Designing a nanobody against MbtH

How can a nanobody grip a small protein whose surface mixes oily side chains, charged groups and an exposed stretch of backbone? Nonpolar groups need a close fit, while polar groups need new partners for the water they give up. This is the problem posed by a site on the MbtH protein of Betaproteobacteria. All structures and changes in binding described here are computed, and none has been checked by measurement.

Target sequence: MSNLFDLPDGEFMVLRNQQGSHSLWPCAIAVPAGWSVAHGPAPRQDCTRYIETIWRDMRPEHIAA

Starting nanobody: DVQLVESGGGLVQPGGSLRLSCAASGFVSSLDKMGWFRQAPGKEREFIGSIRLSDGETFYAVSEKGRFTISRDNSKNTLYLQMNSLRPEDTAVYYCAAASLTISLTIIFYWGQGTLVTVSS

A model of the two together, with the target as the first chain:
């Protein structure tokens, strides 16, 4: 598996934990303990755009518990 | 890993000023942004402002209206929050935060333990 987090058939989601960390996550993999779905299921590009928006804004509604 | 330690909190009179410090250690080269949050008793954690570590660009929550200033020393391992014209409603635990964005598009947040600021006459 060579550097691509690209599953051509996969839907993705964005997970968030209590510290406000966010992660791109394939829907096919079970959600780890301590994480919840913040966005998706959606195509990878939509999830990537969501993460980039969170990163740009650092707004309380996206970060603070 | 990254550790953040806040200092400088304490009791201050209304109208006073206070400068908070946040010392960062560990893998600090991985950090992209640092910032300040606060949490008053019974309230949600509130964003104050942030600084992008590559170029020093700052961003502030609109509610601050220029009373608070974020700065960084030349070593880039210490973040400051200058608070002026303090009011009783500024009483809160103030938290330093740092964030990184990985190549795999994970946003990682790091938090300090907080420093208490009490504004009371």
């Amino acid at each position: 598996m060579s550097n691509l987090f690209d599953l051509p058939d996969g839907e993705f989601m964005v997970l968030r934990n209590q510290q406000g960390s966010h992660s791109l996550w394939p829907c096919a993999i079970a959600v780890p303990a301590g994480w919840s779905v913040a966005h998706g299921p959606a195509p990878r590009q939509d999830c990537t755009r969501y993460i980039e928006t969170i990163w740009r804004d650092m707004r309380p509604e996206h970060i603070a518990a | 890993d990254v550790q953040l330690v806040e200092s400088g909190g304490g009791l201050v009179q209304p109208g006073g000023s206070l400068r908070l410090s946040c010392a960062a250690s560990g893998f600090v080269s991985s950090l992209d942004k640092m910032g300040w949050f606060r949490q008053a008793p019974g309230k949600e954690r509130e964003f104050i402002g942030s600084i992008r570590l590559s170029d020093g660009e700052t961003f502030y929550a609109v509610s601050e209206k220029g009373r608070f200033t974020i700065s960084r020393d030349n070593s880039k391992n210490t973040l400051y929050l200058q608070m002026n014209s303090l009011r009783p409603e500024d009483t809160a635990v103030y938290y330093c935060a740092a964030a990184s964005l990985t190549i795999s598009l994970t946003i990682i947040f790091y938090w300090g333990q907080g420093t208490l600021v009490t504004v009371s006459s």

Residues are numbered sequentially along each chain, not by an antibody scheme. The target offers a strand from G20 to L24 and a helical face bearing T48, I51, E52, I54 and W55, with M58 in a nearby loop. Each trial makes substitutions in the binder and is compared with the baseline, the best design so far.

Problem 1. Binder A97 has no steady target contact, L101 rests on target W55, and I107 touches target H22, I51, I54 and W55. What do the CDR3 substitutions A97→M, L101→R and I107→L do?

Solution. Together they are predicted to be helpful, and all three enter the baseline. M97 reaches target M58, as does binder F47. R101 stays against W55 and adds a salt bridge to target E52. L107 keeps the isoleucine's contacts, including a backbone hydrogen bond with H22. Charge pairing and extra nonpolar contact may both contribute, but this trial cannot separate them.

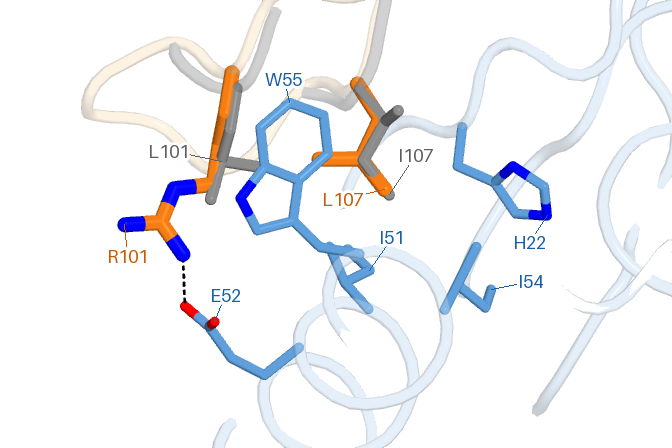
I107→L and L101→R, with old side chains gray, new ones orange, and target H22, I51, E52, I54 and W55 blue. Dashes in these pictures mark polar contacts in a single prediction; the text goes by what most predictions agree on, which may be fewer bonds.

Problem 2. Binder L107 sits among target H22, I51, I54 and W55. What follows from L107→N?

Solution. The variant is predicted to bind much more weakly, and it cannot be reliably placed on the target. Asparagine is close to leucine in size, but its polar amide probably suits this largely nonpolar pocket poorly.

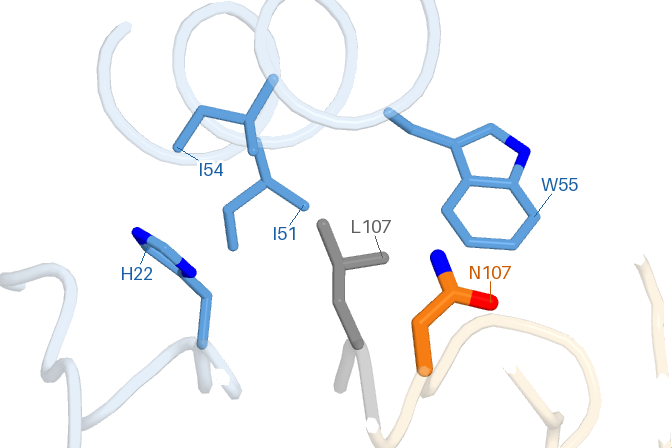
L107→N overlaid on the earlier pose, with target H22, I51, I54 and W55.

Problem 3. Binder R101 pairs with target E52 and lies against W55. How does the reversal R101→L fare?

Solution. It is predicted to be harmful. Leucine still touches W55, but the salt bridge disappears, and binder L105 and L107 both lose contact with target I51. Arginine seems useful because it offers a long stem to the ring and a positive tip to the acid.

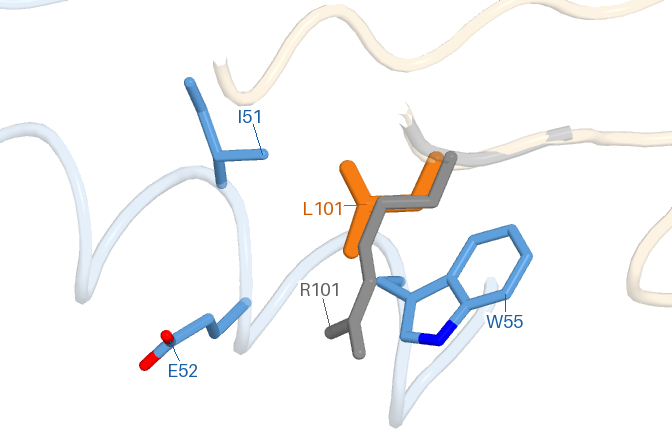
R101→L with target I51, E52 and W55.

Problem 4. Binder K33, in CDR1, touches target W55 and M58 and hydrogen-bonds to the W55 backbone. Binder S100 grazes W55, and T106 hydrogen-bonds to target S23. What about K33→G, S100→R and T106→K?

Solution. The set is predicted to be very harmful, and no dependable complex emerges. Removing the lysine side chain or disturbing the bond to S23 could be responsible, though neither is tested alone here.

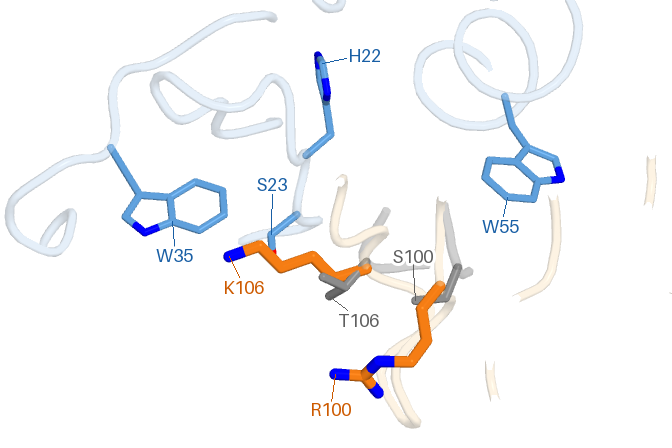
T106→K and S100→R overlaid on the earlier pose, with target H22, S23, W35 and W55.

Problem 5. Binder F59, in CDR2, brushes target R56 and D57, R101 meets target E52 and W55, and L105 covers target T48 and I51. What happens with F59→D, R101→I and L105→R?

Solution. This design is predicted to bind far more weakly. Its placement is uncertain, but isoleucine cannot form the salt bridge, and arginine at 105 brings charge to a mostly nonpolar patch. Either may be costly.

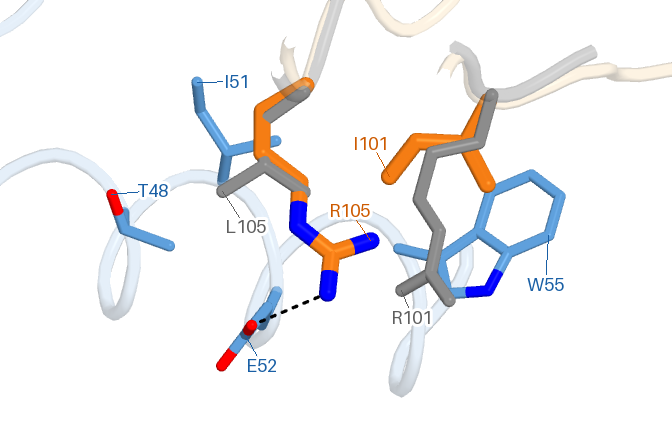
L105→R and R101→I with target T48, I51, E52 and W55.

Problem 6. Binder M97 touches target M58, L107 fills the pocket beside target H22, and I108 only skims target S21. How do M97→A, L107→I and I108→N compare with the baseline?

Solution. They are predicted to be strongly harmful, leaving the binding geometry unresolved. The first two restore starting residues, so suspicion falls on I108→N, although the faint contact at that position does not explain so large a loss.

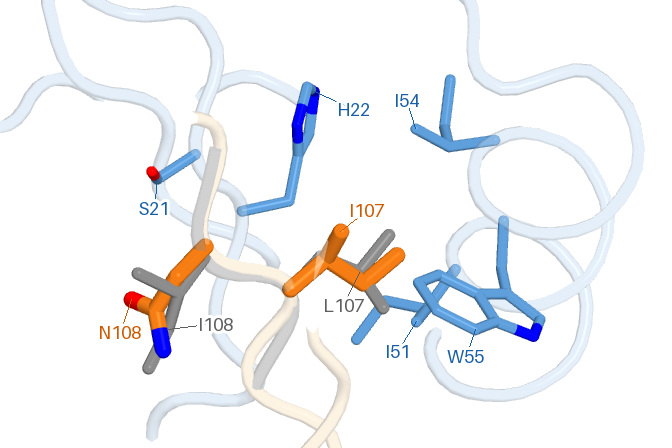
L107→I and I108→N with target S21, H22, I51, I54 and W55.

Problem 7. Binder L107 bonds to target H22 through its backbone, while its side chain meets I51, I54 and W55. What is the effect of L107→G?

Solution. Predicted binding is much weaker, with no trustworthy arrangement of the two proteins. Glycine retains the backbone groups but would empty the pocket and loosen the loop. Together with the asparagine result, this suggests a need for nonpolar bulk.

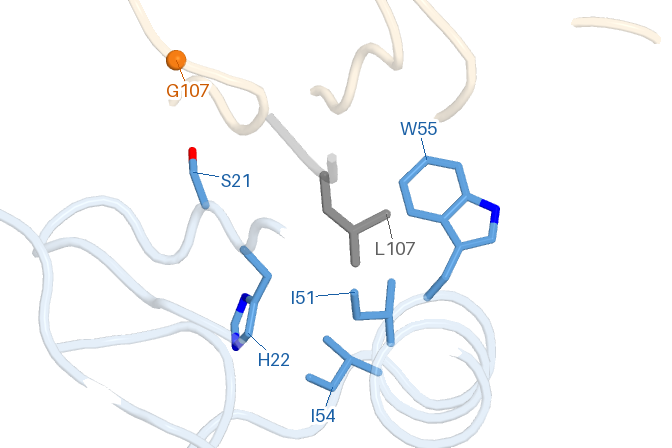
L107→G overlaid on the earlier pose, with target S21, H22, I51, I54 and W55.

Problem 8. Binder K33 and A99 both lie against target W55, and T106 bonds to target S23. What comes of K33→L, A99→W and T106→Q?

Solution. The combination is predicted to be very harmful, and its contacts cannot be assigned. Leucine lacks lysine's hydrogen-bonding tip, and tryptophan may be too large for the space alanine occupies.

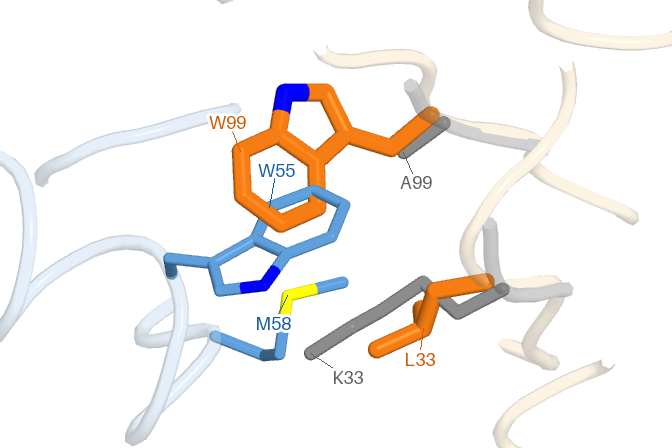
K33→L and A99→W overlaid on the earlier pose, with target W55 and M58.

Problem 9. Binder M97 meets target M58, R101 meets target E52 and W55, and L107 occupies the pocket. What do M97→A, R101→F and L107→I change?

Solution. The variant is predicted to bind more weakly. I107 keeps the pocket contacts and F101 lies against target I51 and W55, but the salt bridge and the contact from 97 to M58 are gone, which may explain the decline. The complex remains well defined with A97 and I107, adding to the suspicion of I108→N in trial 6.

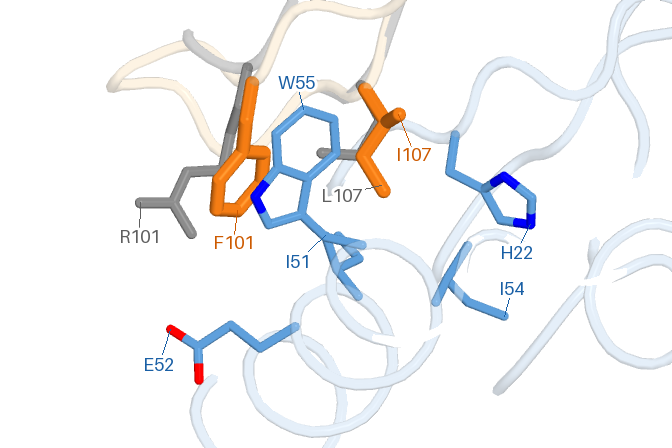
L107→I and R101→F with target H22, I51, E52, I54 and W55.

Problem 10. Binder K33 bonds to the backbone of target W55, S100 lightly touches that residue, and L107 sits between it and target H22. How about K33→M, S100→W and L107→D?

Solution. These are predicted to be highly harmful, and the binder finds no clear position. Burying aspartate's charge in the nonpolar pocket is a plausible cause, though the other substitutions may share the blame.

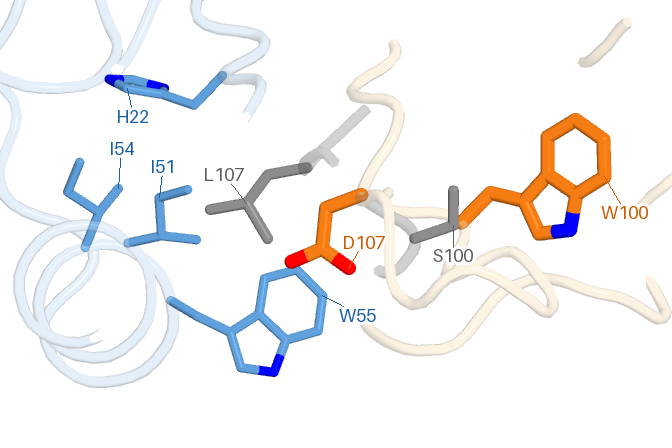
L107→D and S100→W overlaid on the earlier pose, with target H22, I51, I54 and W55.

Problem 11. Binder R101 spans target E52 and W55. What does R101→F do by itself?

Solution. Weaker binding is predicted. The ring touches target I51, E52 and W55 but cannot pair with a charge, and binder L107 loses packing against target H22 and I51. As with leucine, nonpolar contact alone appears not to replace arginine.

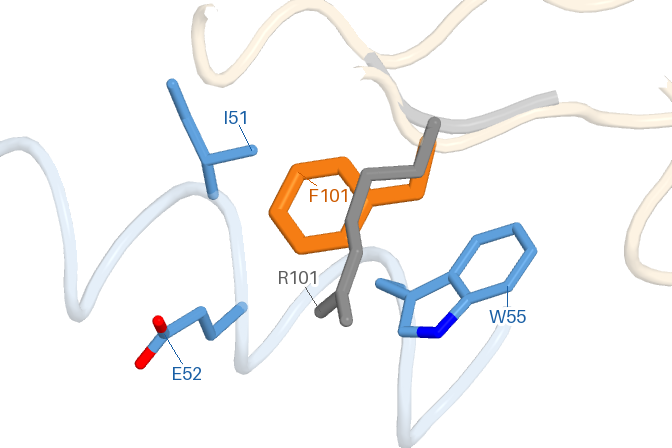
R101→F with target I51, E52 and W55.

Problem 12. The methyl group of binder A99 rests against target W55. What results from A99→Y?

Solution. Tyrosine is predicted to be very harmful, and no reliable pose remains. Aromatic rings often stack well, but there is probably too little room for one here, which would also fit the result with tryptophan in trial 8.

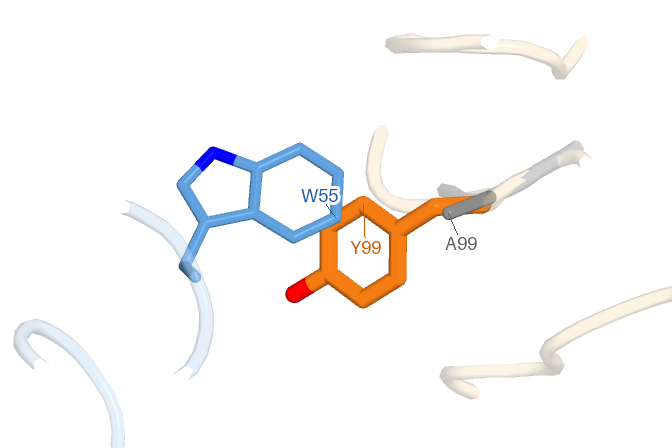
A99→Y overlaid on the earlier pose, with target W55.

Problem 13. Binder A99 touches target W55, I103 has no lasting target contact, and L105 lies on target T48 and I51. Where do A99→G, I103→F and L105→M lead?

Solution. The design is predicted to bind more tightly and becomes the baseline. M105 keeps the leucine's contacts, reaches target L24 and forms a backbone hydrogen bond with it. G99 only grazes W55, which binder F109 now touches, while F103 has no steady partner. Closer pairing with the target strand may explain the gain, but no single substitution can be credited.

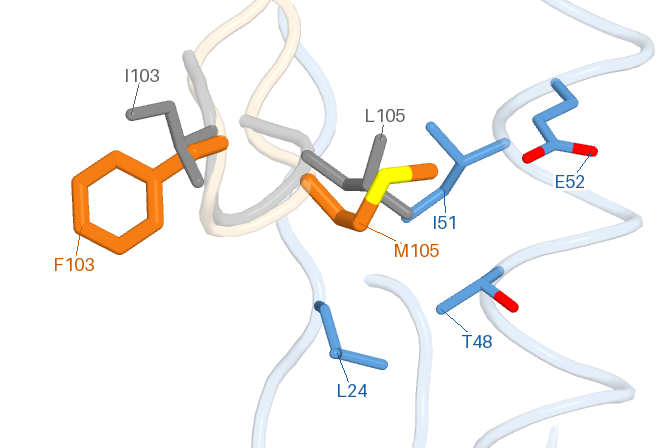
L105→M and I103→F with target L24, T48, I51 and E52.

Problem 14. Binder S100 skims target W55, M105 engages target L24, T48 and I51, and T106 bonds to target S23. What is the result of S100→R, M105→G and T106→K?

Solution. The variant is predicted to bind far more weakly, with its orientation in doubt. Two neighbours facing the target strand change at once, which plausibly undermines their pairing with it.

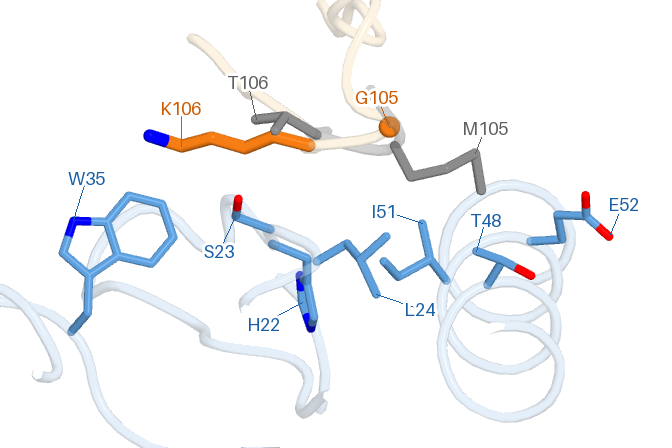
M105→G and T106→K overlaid on the earlier pose, with target residues including S23, L24, T48 and I51.

Problem 15. Binder T102 makes no steady contact with the target. How does T102→Y fare?

Solution. It is predicted to be helpful and joins the baseline. The tyrosine has no steady target partner either, so the contacts do not explain the gain.

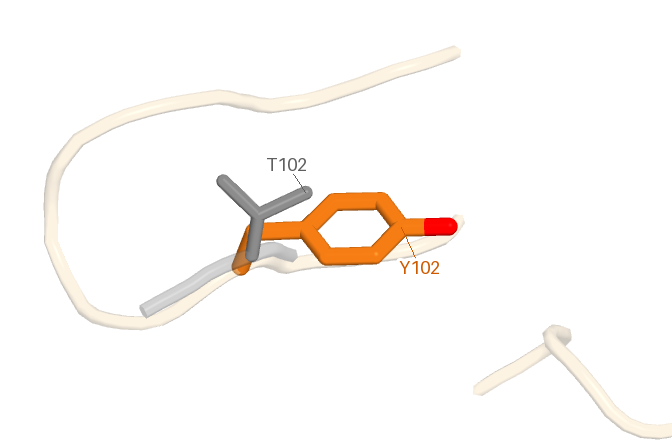
T102→Y, with no target residue near enough to be drawn.

Problem 16. Binder K33 lies along target W55 and M58 and bonds to the W55 backbone. What does K33→V do?

Solution. This substitution is predicted to be very harmful. Valine touches target W55 and R59 but loses the hydrogen bond. Binder F37, R45 and F47 also lose contact with target I63, A64 and M58, respectively. Lysine probably anchors this side of the interface, consistent with the losses in every combination that replaces it.

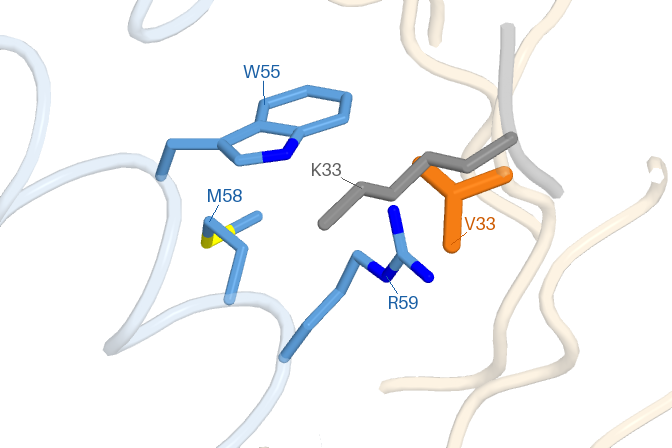
K33→V with target W55, M58 and R59.

Problem 17. Binder S100 makes only glancing contact with target W55. What happens with S100→R alone?

Solution. It is predicted to be harmless but brings no clear gain, so the baseline keeps serine. Arginine also just brushes W55. This tolerance suggests that the accompanying substitutions drive the losses in trials 4 and 14.

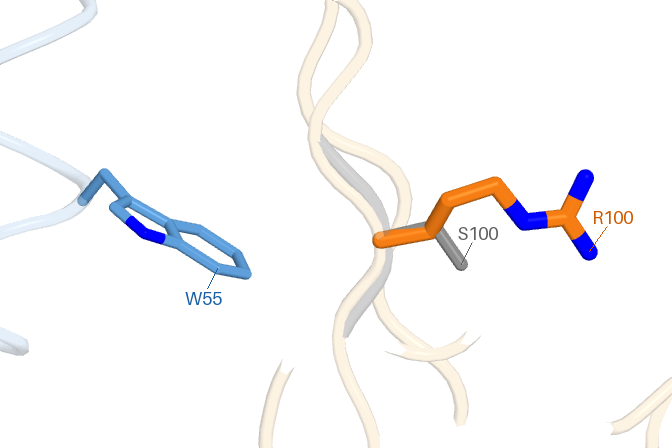
S100→R with target W55.

Problem 18. Binder M97 touches target M58, S104 touches target T48 and hydrogen-bonds to E52, and M105 pairs with target L24. What follows from M97→A, S104→G and M105→G?

Solution. The design is predicted to bind much more weakly, and its complex is poorly defined. All three substitutions remove contacting atoms, and adjacent glycines may also make the loop too flexible.

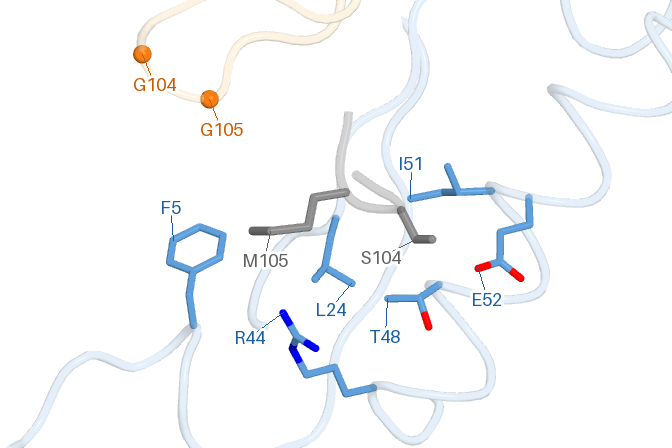
M105→G and S104→G overlaid on the earlier pose, with target residues including L24, T48, I51 and E52.

The best design overall is the baseline from trial 15, which is predicted to bind far more tightly than the start. It carries A97→M, A99→G, L101→R, T102→Y, I103→F, L105→M and I107→L.

Final nanobody: DVQLVESGGGLVQPGGSLRLSCAASGFVSSLDKMGWFRQAPGKEREFIGSIRLSDGETFYAVSEKGRFTISRDNSKNTLYLQMNSLRPEDTAVYYCMAGSRYFSMTLIFYWGQGTLVTVSS

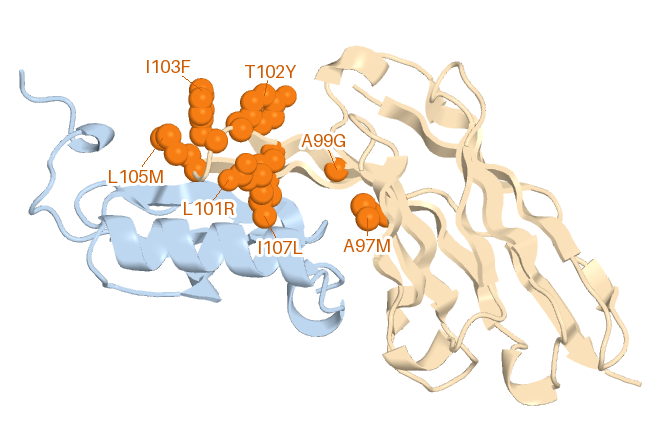
The final complex, with the target pale blue, the binder pale orange and side chains that differ from the start as orange spheres.

What does this target want from a binder? The predictions favor a CDR3 that follows the target strand, with binder M105, L107 and F109 hydrogen-bonding to target L24, H22 and S21 while supplying nonpolar bulk. Around target W55, they favor lysine at binder position 33, a small residue at 99 and arginine at 101. That arginine's salt bridge appears in earlier models, but in the final one it is binder S104 that bonds to target E52. Binder F37, F47 and M97 cover target M58, and binder W111 meets target Q19 and I63. Tyrosine at 102 is favored for reasons the contacts leave open, and position 100 accepts serine or arginine.

The predictions argue against a polar residue or glycine at binder position 107, a large ring at 99, a purely nonpolar residue at 101 and the loss of K33. Glycine or charge at 105 and replacements of T106 or I108 also look risky, although that evidence comes only from combined substitutions.